# Substitutions at a nanobody interface with a Paracoccus acyl dehydratase

The target was an acyl dehydratase from Paracoccus, possibly a single domain of the protein, and the binder was a nanobody (VHH) of 121 residues.

Target sequence: MSVNYTELATGKYYEELEVGNIYRHAITRTVCEADNLLFSALTYNSAWLHMDEVYSKEQGHPGRLVNSLFTLSLACGVTVADTTLGTTQGNLGFYDVKFTNPVYIGDTLRSETEIVSKRESKSRPHAGIVEFETRSFNQDDKMVLTFRRTGMMLKKNPG

Starting nanobody: QVQLVESGGGLVQAGGSLRLSCAASGFTDRVWRMEWYRQAPGKEREGLAAIDIKGHGTRYADSVKGRFTISRDNAKNTVYLQMNSLKPEDTAVYYCNVLVSVEGNVYRRYWGQGTQVTVSA

Residues are numbered sequentially along each chain, without an antibody numbering scheme. The site consisted mainly of the target's strand from G20 to R24, together with D82 in a helix, R110 and R135 in other strands, and V19 and D141 in loops.

In the starting design, the nanobody's CDR3 loop lay along that first strand from N105 to R109, making backbone hydrogen bonds with the target's I22 and R24. W32 in CDR1 rested against the target's R24, and R59 in CDR2 against its D141.

Each trial made one substitution in the parent, meaning the best design up to that point. All structures and changes in binding described here came from computation, and none was measured.

## CDR3 along the target strand

Trial 1 made L99I in CDR3, where the leucine only grazed the target's I22. The variant was predicted to bind better and became the parent. I99 packed against I22, suggesting that branching nearer the backbone placed nonpolar surface where the target could use it. Elsewhere, the binder's R108 lost a hydrogen bond to the backbone of the target's V19, and its R33, D52 and R59 came near target residues of like charge.

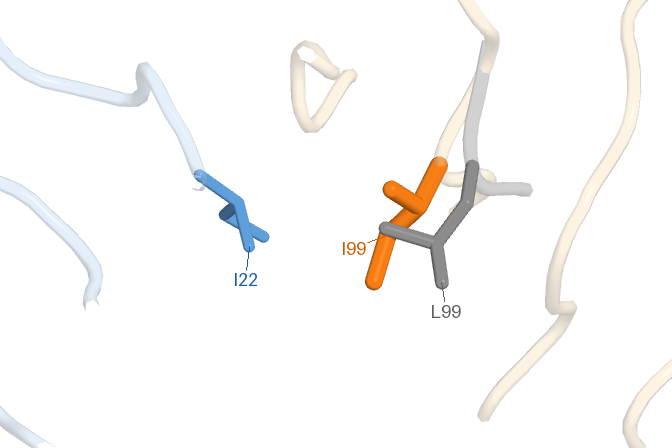
L99I beside the target's I22, with the old side chain in gray, the new one in orange and the target in blue. Each close-up shows one of several predicted models, with close polar atoms joined by dashes; the discussion ignores those that don't recur across predictions.

The binder's Y107 paired its backbone with the target's I22, and both packed against and hydrogen-bonded to R24. Trial 2 removed its hydroxyl through Y107F. Predicted binding was about the same, so the parent was kept. F107 retained the backbone pairing and lay against I22 and R24, which implied that the lost hydrogen bond contributed little.

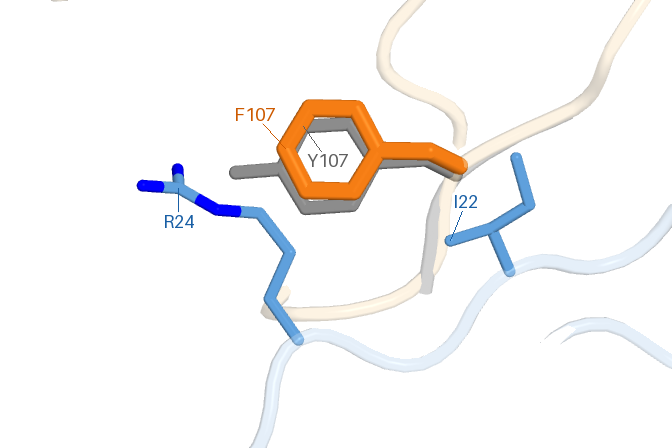
Y107F with the target's I22 and R24.

In trial 3, V106L lengthened a side chain that rested on the target's N21 and Y23. This design was superior by the score, and L106 was carried forward with I99. The leucine touched the same residues, while the binder's Y107 gained packing against the target's I22. A longer aliphatic chain may have fitted this stretch of strand more closely.

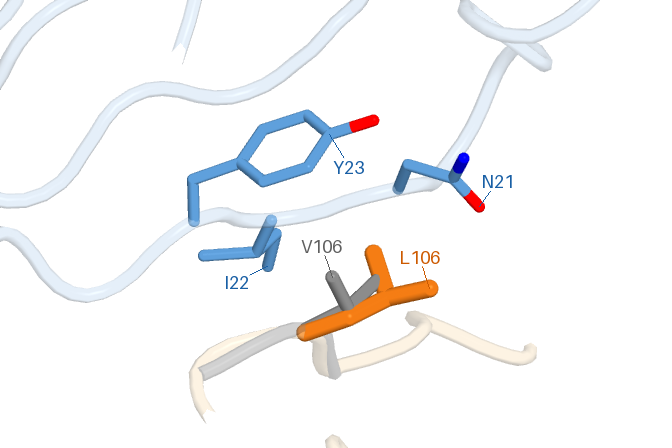
V106L with the target's N21, I22 and Y23.

Trial 4 repeated Y107F in the L99I/V106L parent, whose tyrosine packed against and hydrogen-bonded to both I22 and R24 of the target. The score hardly distinguished the two designs, and tyrosine stayed. Only the hydrogen bond to R24 disappeared, again suggesting a dispensable hydroxyl.

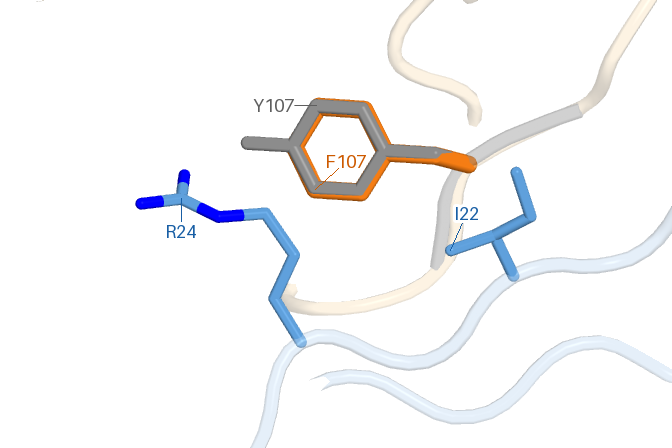
Y107F beside I22 and R24 of the target.

V100L, in trial 5, altered a CDR3 residue with no stable contact to the target. It left predicted binding essentially unchanged and was not retained. The leucine likewise found no lasting partner, which probably explains the result. Elsewhere, the binder's N105 gained packing against the target's R24, and its R33 lost a salt bridge to the target's E112. The binder's R33 and D52 also ceased to lie near the like charges of the target's R135 and D141, respectively.

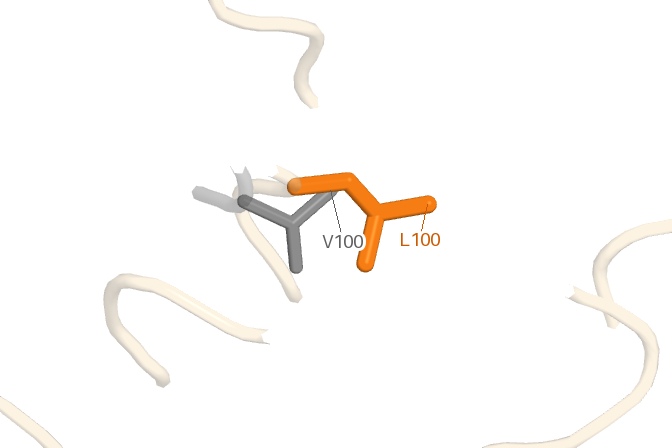
V100L, with no target residue near enough to be drawn.

Trial 6 introduced L106F, placing an aromatic ring where leucine met the target's N21 and Y23. The variant was predicted to bind worse, and leucine was kept. F106 touched the same residues, and the changes elsewhere matched those tolerated in trial 5, so the contacts did not explain the decline. Possibly a rigid ring fitted this surface less well than leucine did.

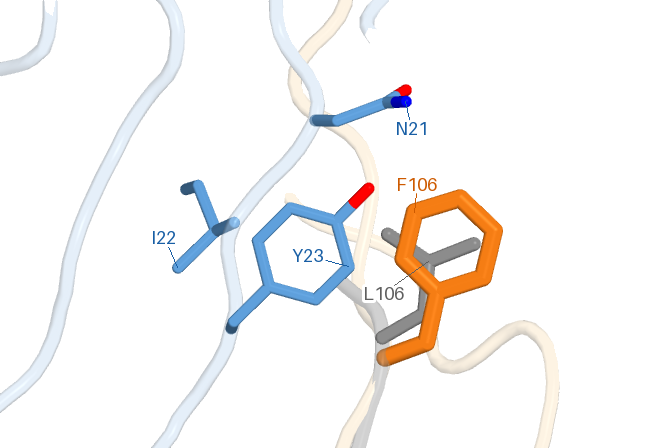
L106F with the target's N21, I22 and Y23.

## The side chains facing N21, I22 and R24

The binder's R108 formed a hydrogen bond with the target's N21, and trial 7 reversed its charge with R108E. The result was level with the parent by the score, and the parent stood. E108 merely brushed G20 and N21. At the target's R24, the binder's Y107 lost its hydrogen bond and N105 gained packing. A positive charge at position 108 therefore seemed unnecessary.

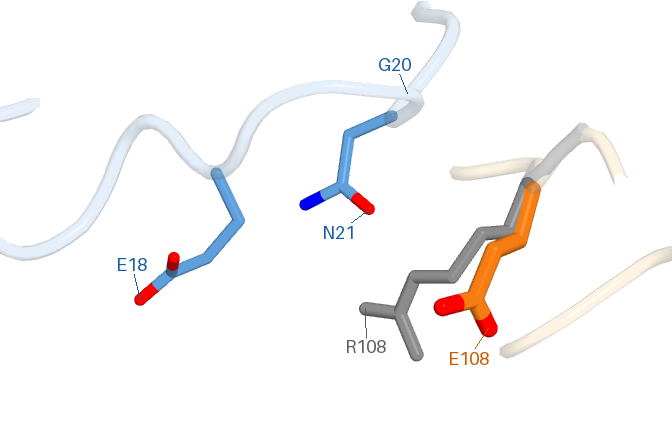
R108E with the target's E18, G20 and N21.

Trial 8, Y107S, removed the ring that lay against the target's I22 and R24. Predicted binding scarcely moved, and the substitution was set aside. Serine preserved only the backbone hydrogen bond with I22. The main chain, which can pair with a strand under many different side chains, appeared to matter more here than the ring.

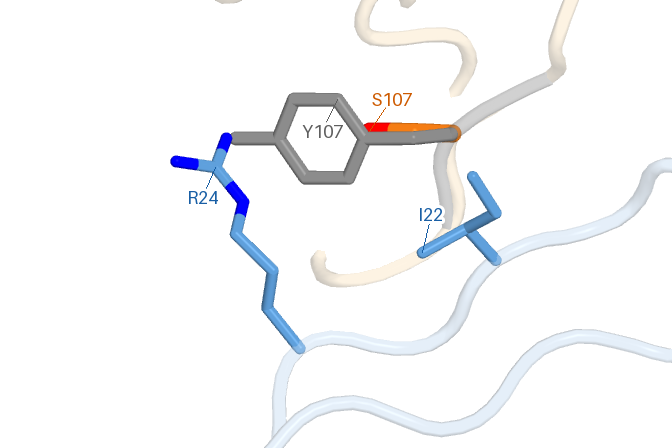
Y107S with the target's I22 and R24.

In trial 9, Y107L exchanged the same ring over I22 and R24 for a branched aliphatic group. The variant was neither superior nor inferior by the score, leaving the parent in place. L107 kept the backbone pairing and packed against both target residues, and the binder's N105 also settled against R24. As serine had done equally well, packing from position 107 probably added little.

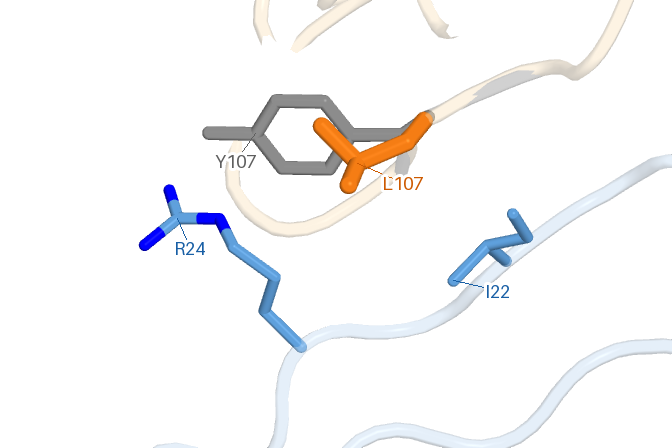
Y107L with the target's I22 and R24.

Trial 10 made R108N, replacing the arginine bonded to the target's N21 with a short, neutral amide. It was predicted to bind about as well as the parent and was not adopted. N108 kept a hydrogen bond to N21 and also reached that residue's backbone. Extra polar bonding may have gained little because such groups must first give up their bonds to water.

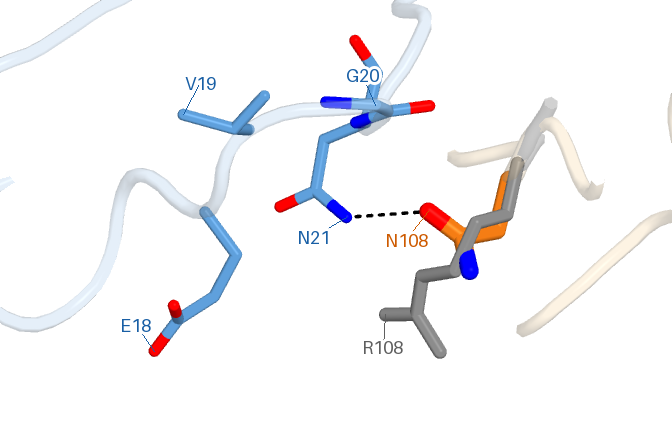
R108N with the target's E18, V19, G20 and N21.

With R108W, trial 11 put a large aromatic side chain in place of that same partner of N21. The design was inferior by the score and was discarded. W108 spread across the target's E18, G20 and N21 but made no hydrogen bond. Glutamate had lost the bond without penalty, so the bulk of the indole was the likelier cause.

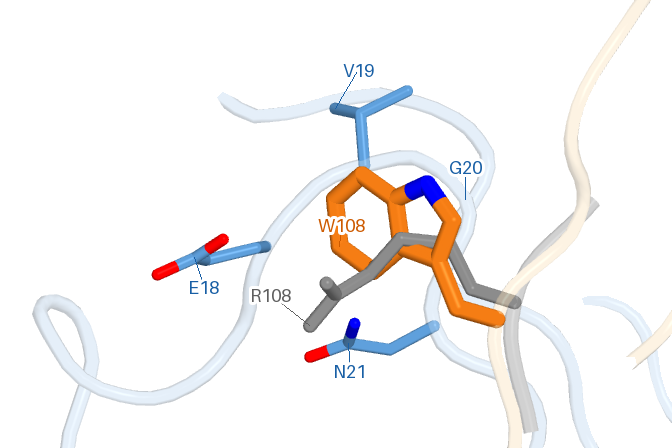
R108W with the target's E18, V19, G20 and N21.

## The contact with R24 and D82

The binder's N105 paired backbone to backbone with the target's R24, while its side chain hydrogen-bonded to the R24 backbone and to D82. Trial 12 removed that side chain through N105G. Predicted binding was worse, and asparagine was retained. Glycine kept only the backbone pairing. The amide had probably secured the loop by linking the target's strand and helix, and the flexibility of glycine may have added to the cost.

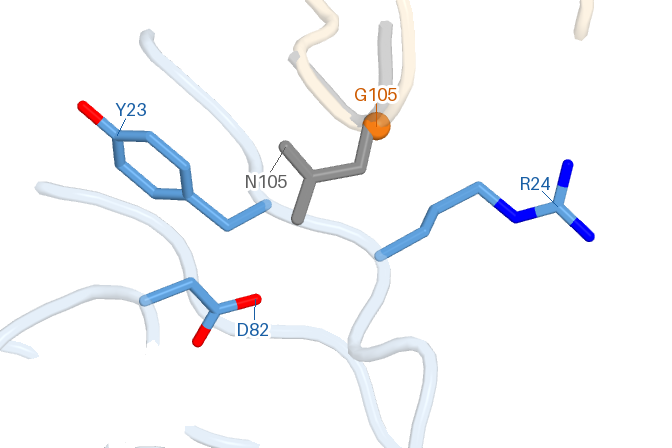
N105G with the target's Y23, R24 and D82.

Trial 13, N105Y, replaced the amide bridging R24 and D82 with a phenolic ring. By the score this variant was inferior, so the parent remained. Y105 preserved the backbone pairing and reached the target's A26, but the side-chain hydrogen bonds were gone. That both a smaller and a larger residue fared worse pointed to those bonds as the important feature.

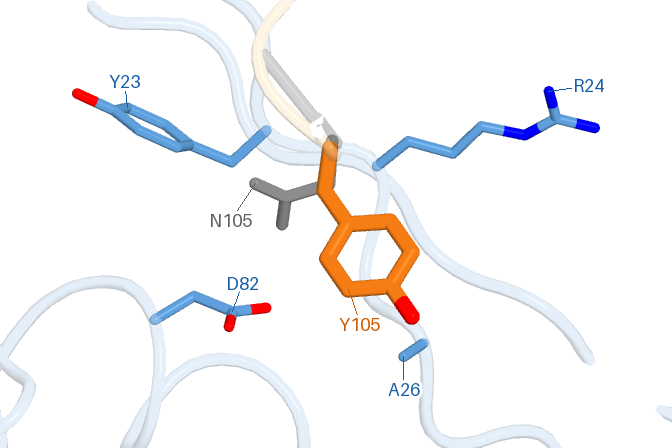
N105Y with the target's Y23, R24, A26 and D82.

## The strand from G20 to R24

In trial 14, R108H substituted an imidazole for the arginine that hydrogen-bonded to the target's N21. The design was predicted to bind better, making L99I/V106L/R108H the parent. H108 kept the bond to N21 and also packed against G20. A compact polar ring plausibly suited a glycine, whose lack of a side chain leaves the backbone accessible. Asparagine had supplied bonding without packing, and tryptophan packing without bonding, so the combination may have been what counted.

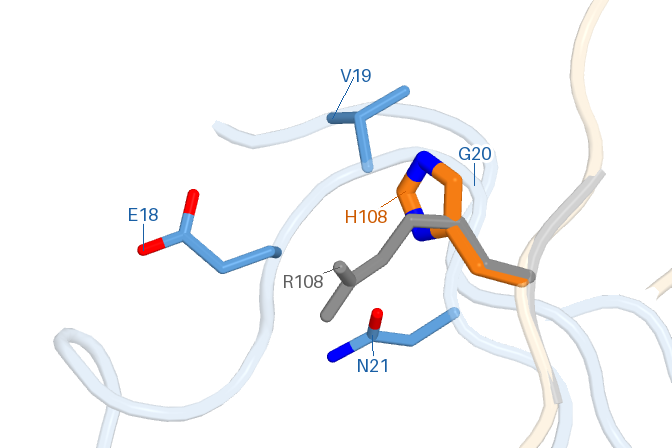
R108H with the target's E18, V19, G20 and N21.

Trial 15 made Y107R, at the tyrosine that still packed against and bonded to the target's I22 and R24. The variant was predicted to bind worse and was dropped. R107 held the backbone pairing with I22 and lay against R24, bringing positive charges together. The binder's G104 and N105 gained contacts with R24, but its W32 lost packing there, and its R33 parted from the target's E112 and R135. Since every neutral replacement tried at position 107 had been tolerated, repulsion from R24 was the most likely reason.

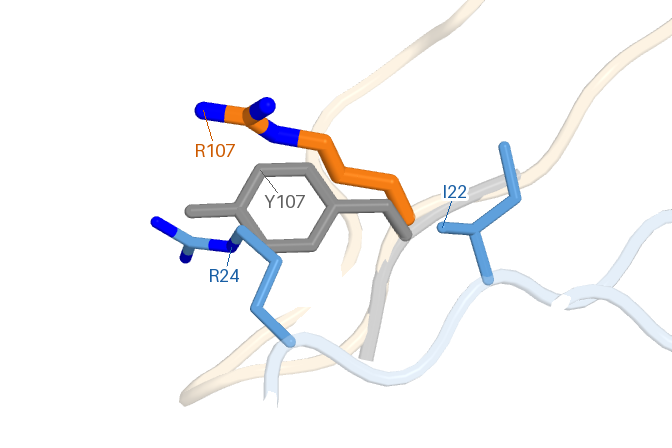
Y107R with the target's I22 and R24.

Trial 16 tested Y107F in the parent carrying H108, with the tyrosine making the same contacts to I22 and R24. The two designs were comparable by the score, and tyrosine was kept. F107 maintained the packing and backbone pairing without the hydrogen bond to R24, which once more appeared to matter little.

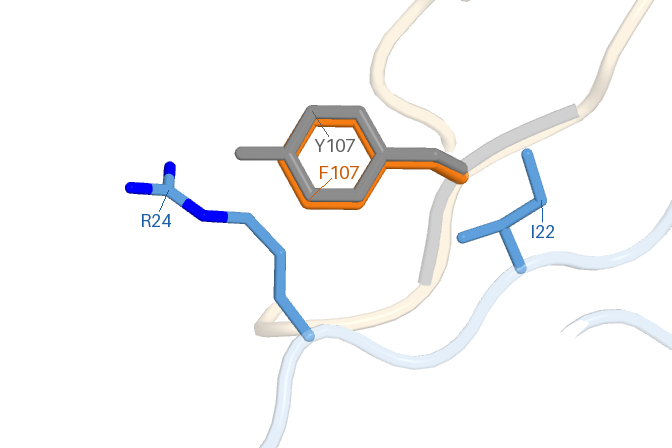
Y107F alongside the target's I22 and R24.

## The interface as a whole

The best design was L99I/V106L/R108H. It was far superior to the starting nanobody by the score, and its interface was predicted with confidence.

Final nanobody: QVQLVESGGGLVQAGGSLRLSCAASGFTDRVWRMEWYRQAPGKEREGLAAIDIKGHGTRYADSVKGRFTISRDNAKNTVYLQMNSLKPEDTAVYYCNVIVSVEGNLYHRYWGQGTQVTVSA

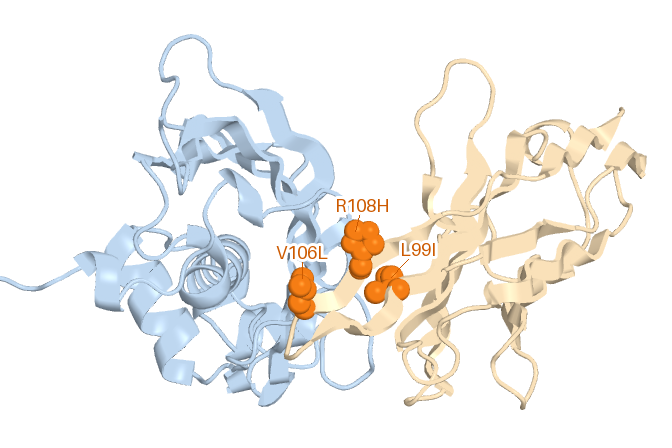
The final complex, with the target in pale blue, the binder in pale orange and the side chains of L99I/V106L/R108H as orange spheres.

The predictions favored a binder whose CDR3 paired with the target's strand, through backbone hydrogen bonds from N105 to R24, Y107 to I22 and R109 to G20. Around this core, the binder's W32 lay against the target's R24 and E112, and its R59 against F137. Its R33 and R109 formed salt bridges with the target's E112 and E114, respectively. These surrounding side chains were never substituted, so their importance remained untested, as did the cost of like charges near the target's R110, R135 and D141.

Within CDR3, the preferred side chains were isoleucine at 99 against the target's I22, asparagine at 105 to bridge R24 and D82, leucine at 106 over N21 and Y23, and histidine at 108 to cover G20 while bonding to N21. Position 107 accepted neutral residues of very different sizes. The predictions argued against a positive charge at 107 beside the target's R24, against losing the amide at 105, and against the bulk of phenylalanine at 106 or tryptophan at 108.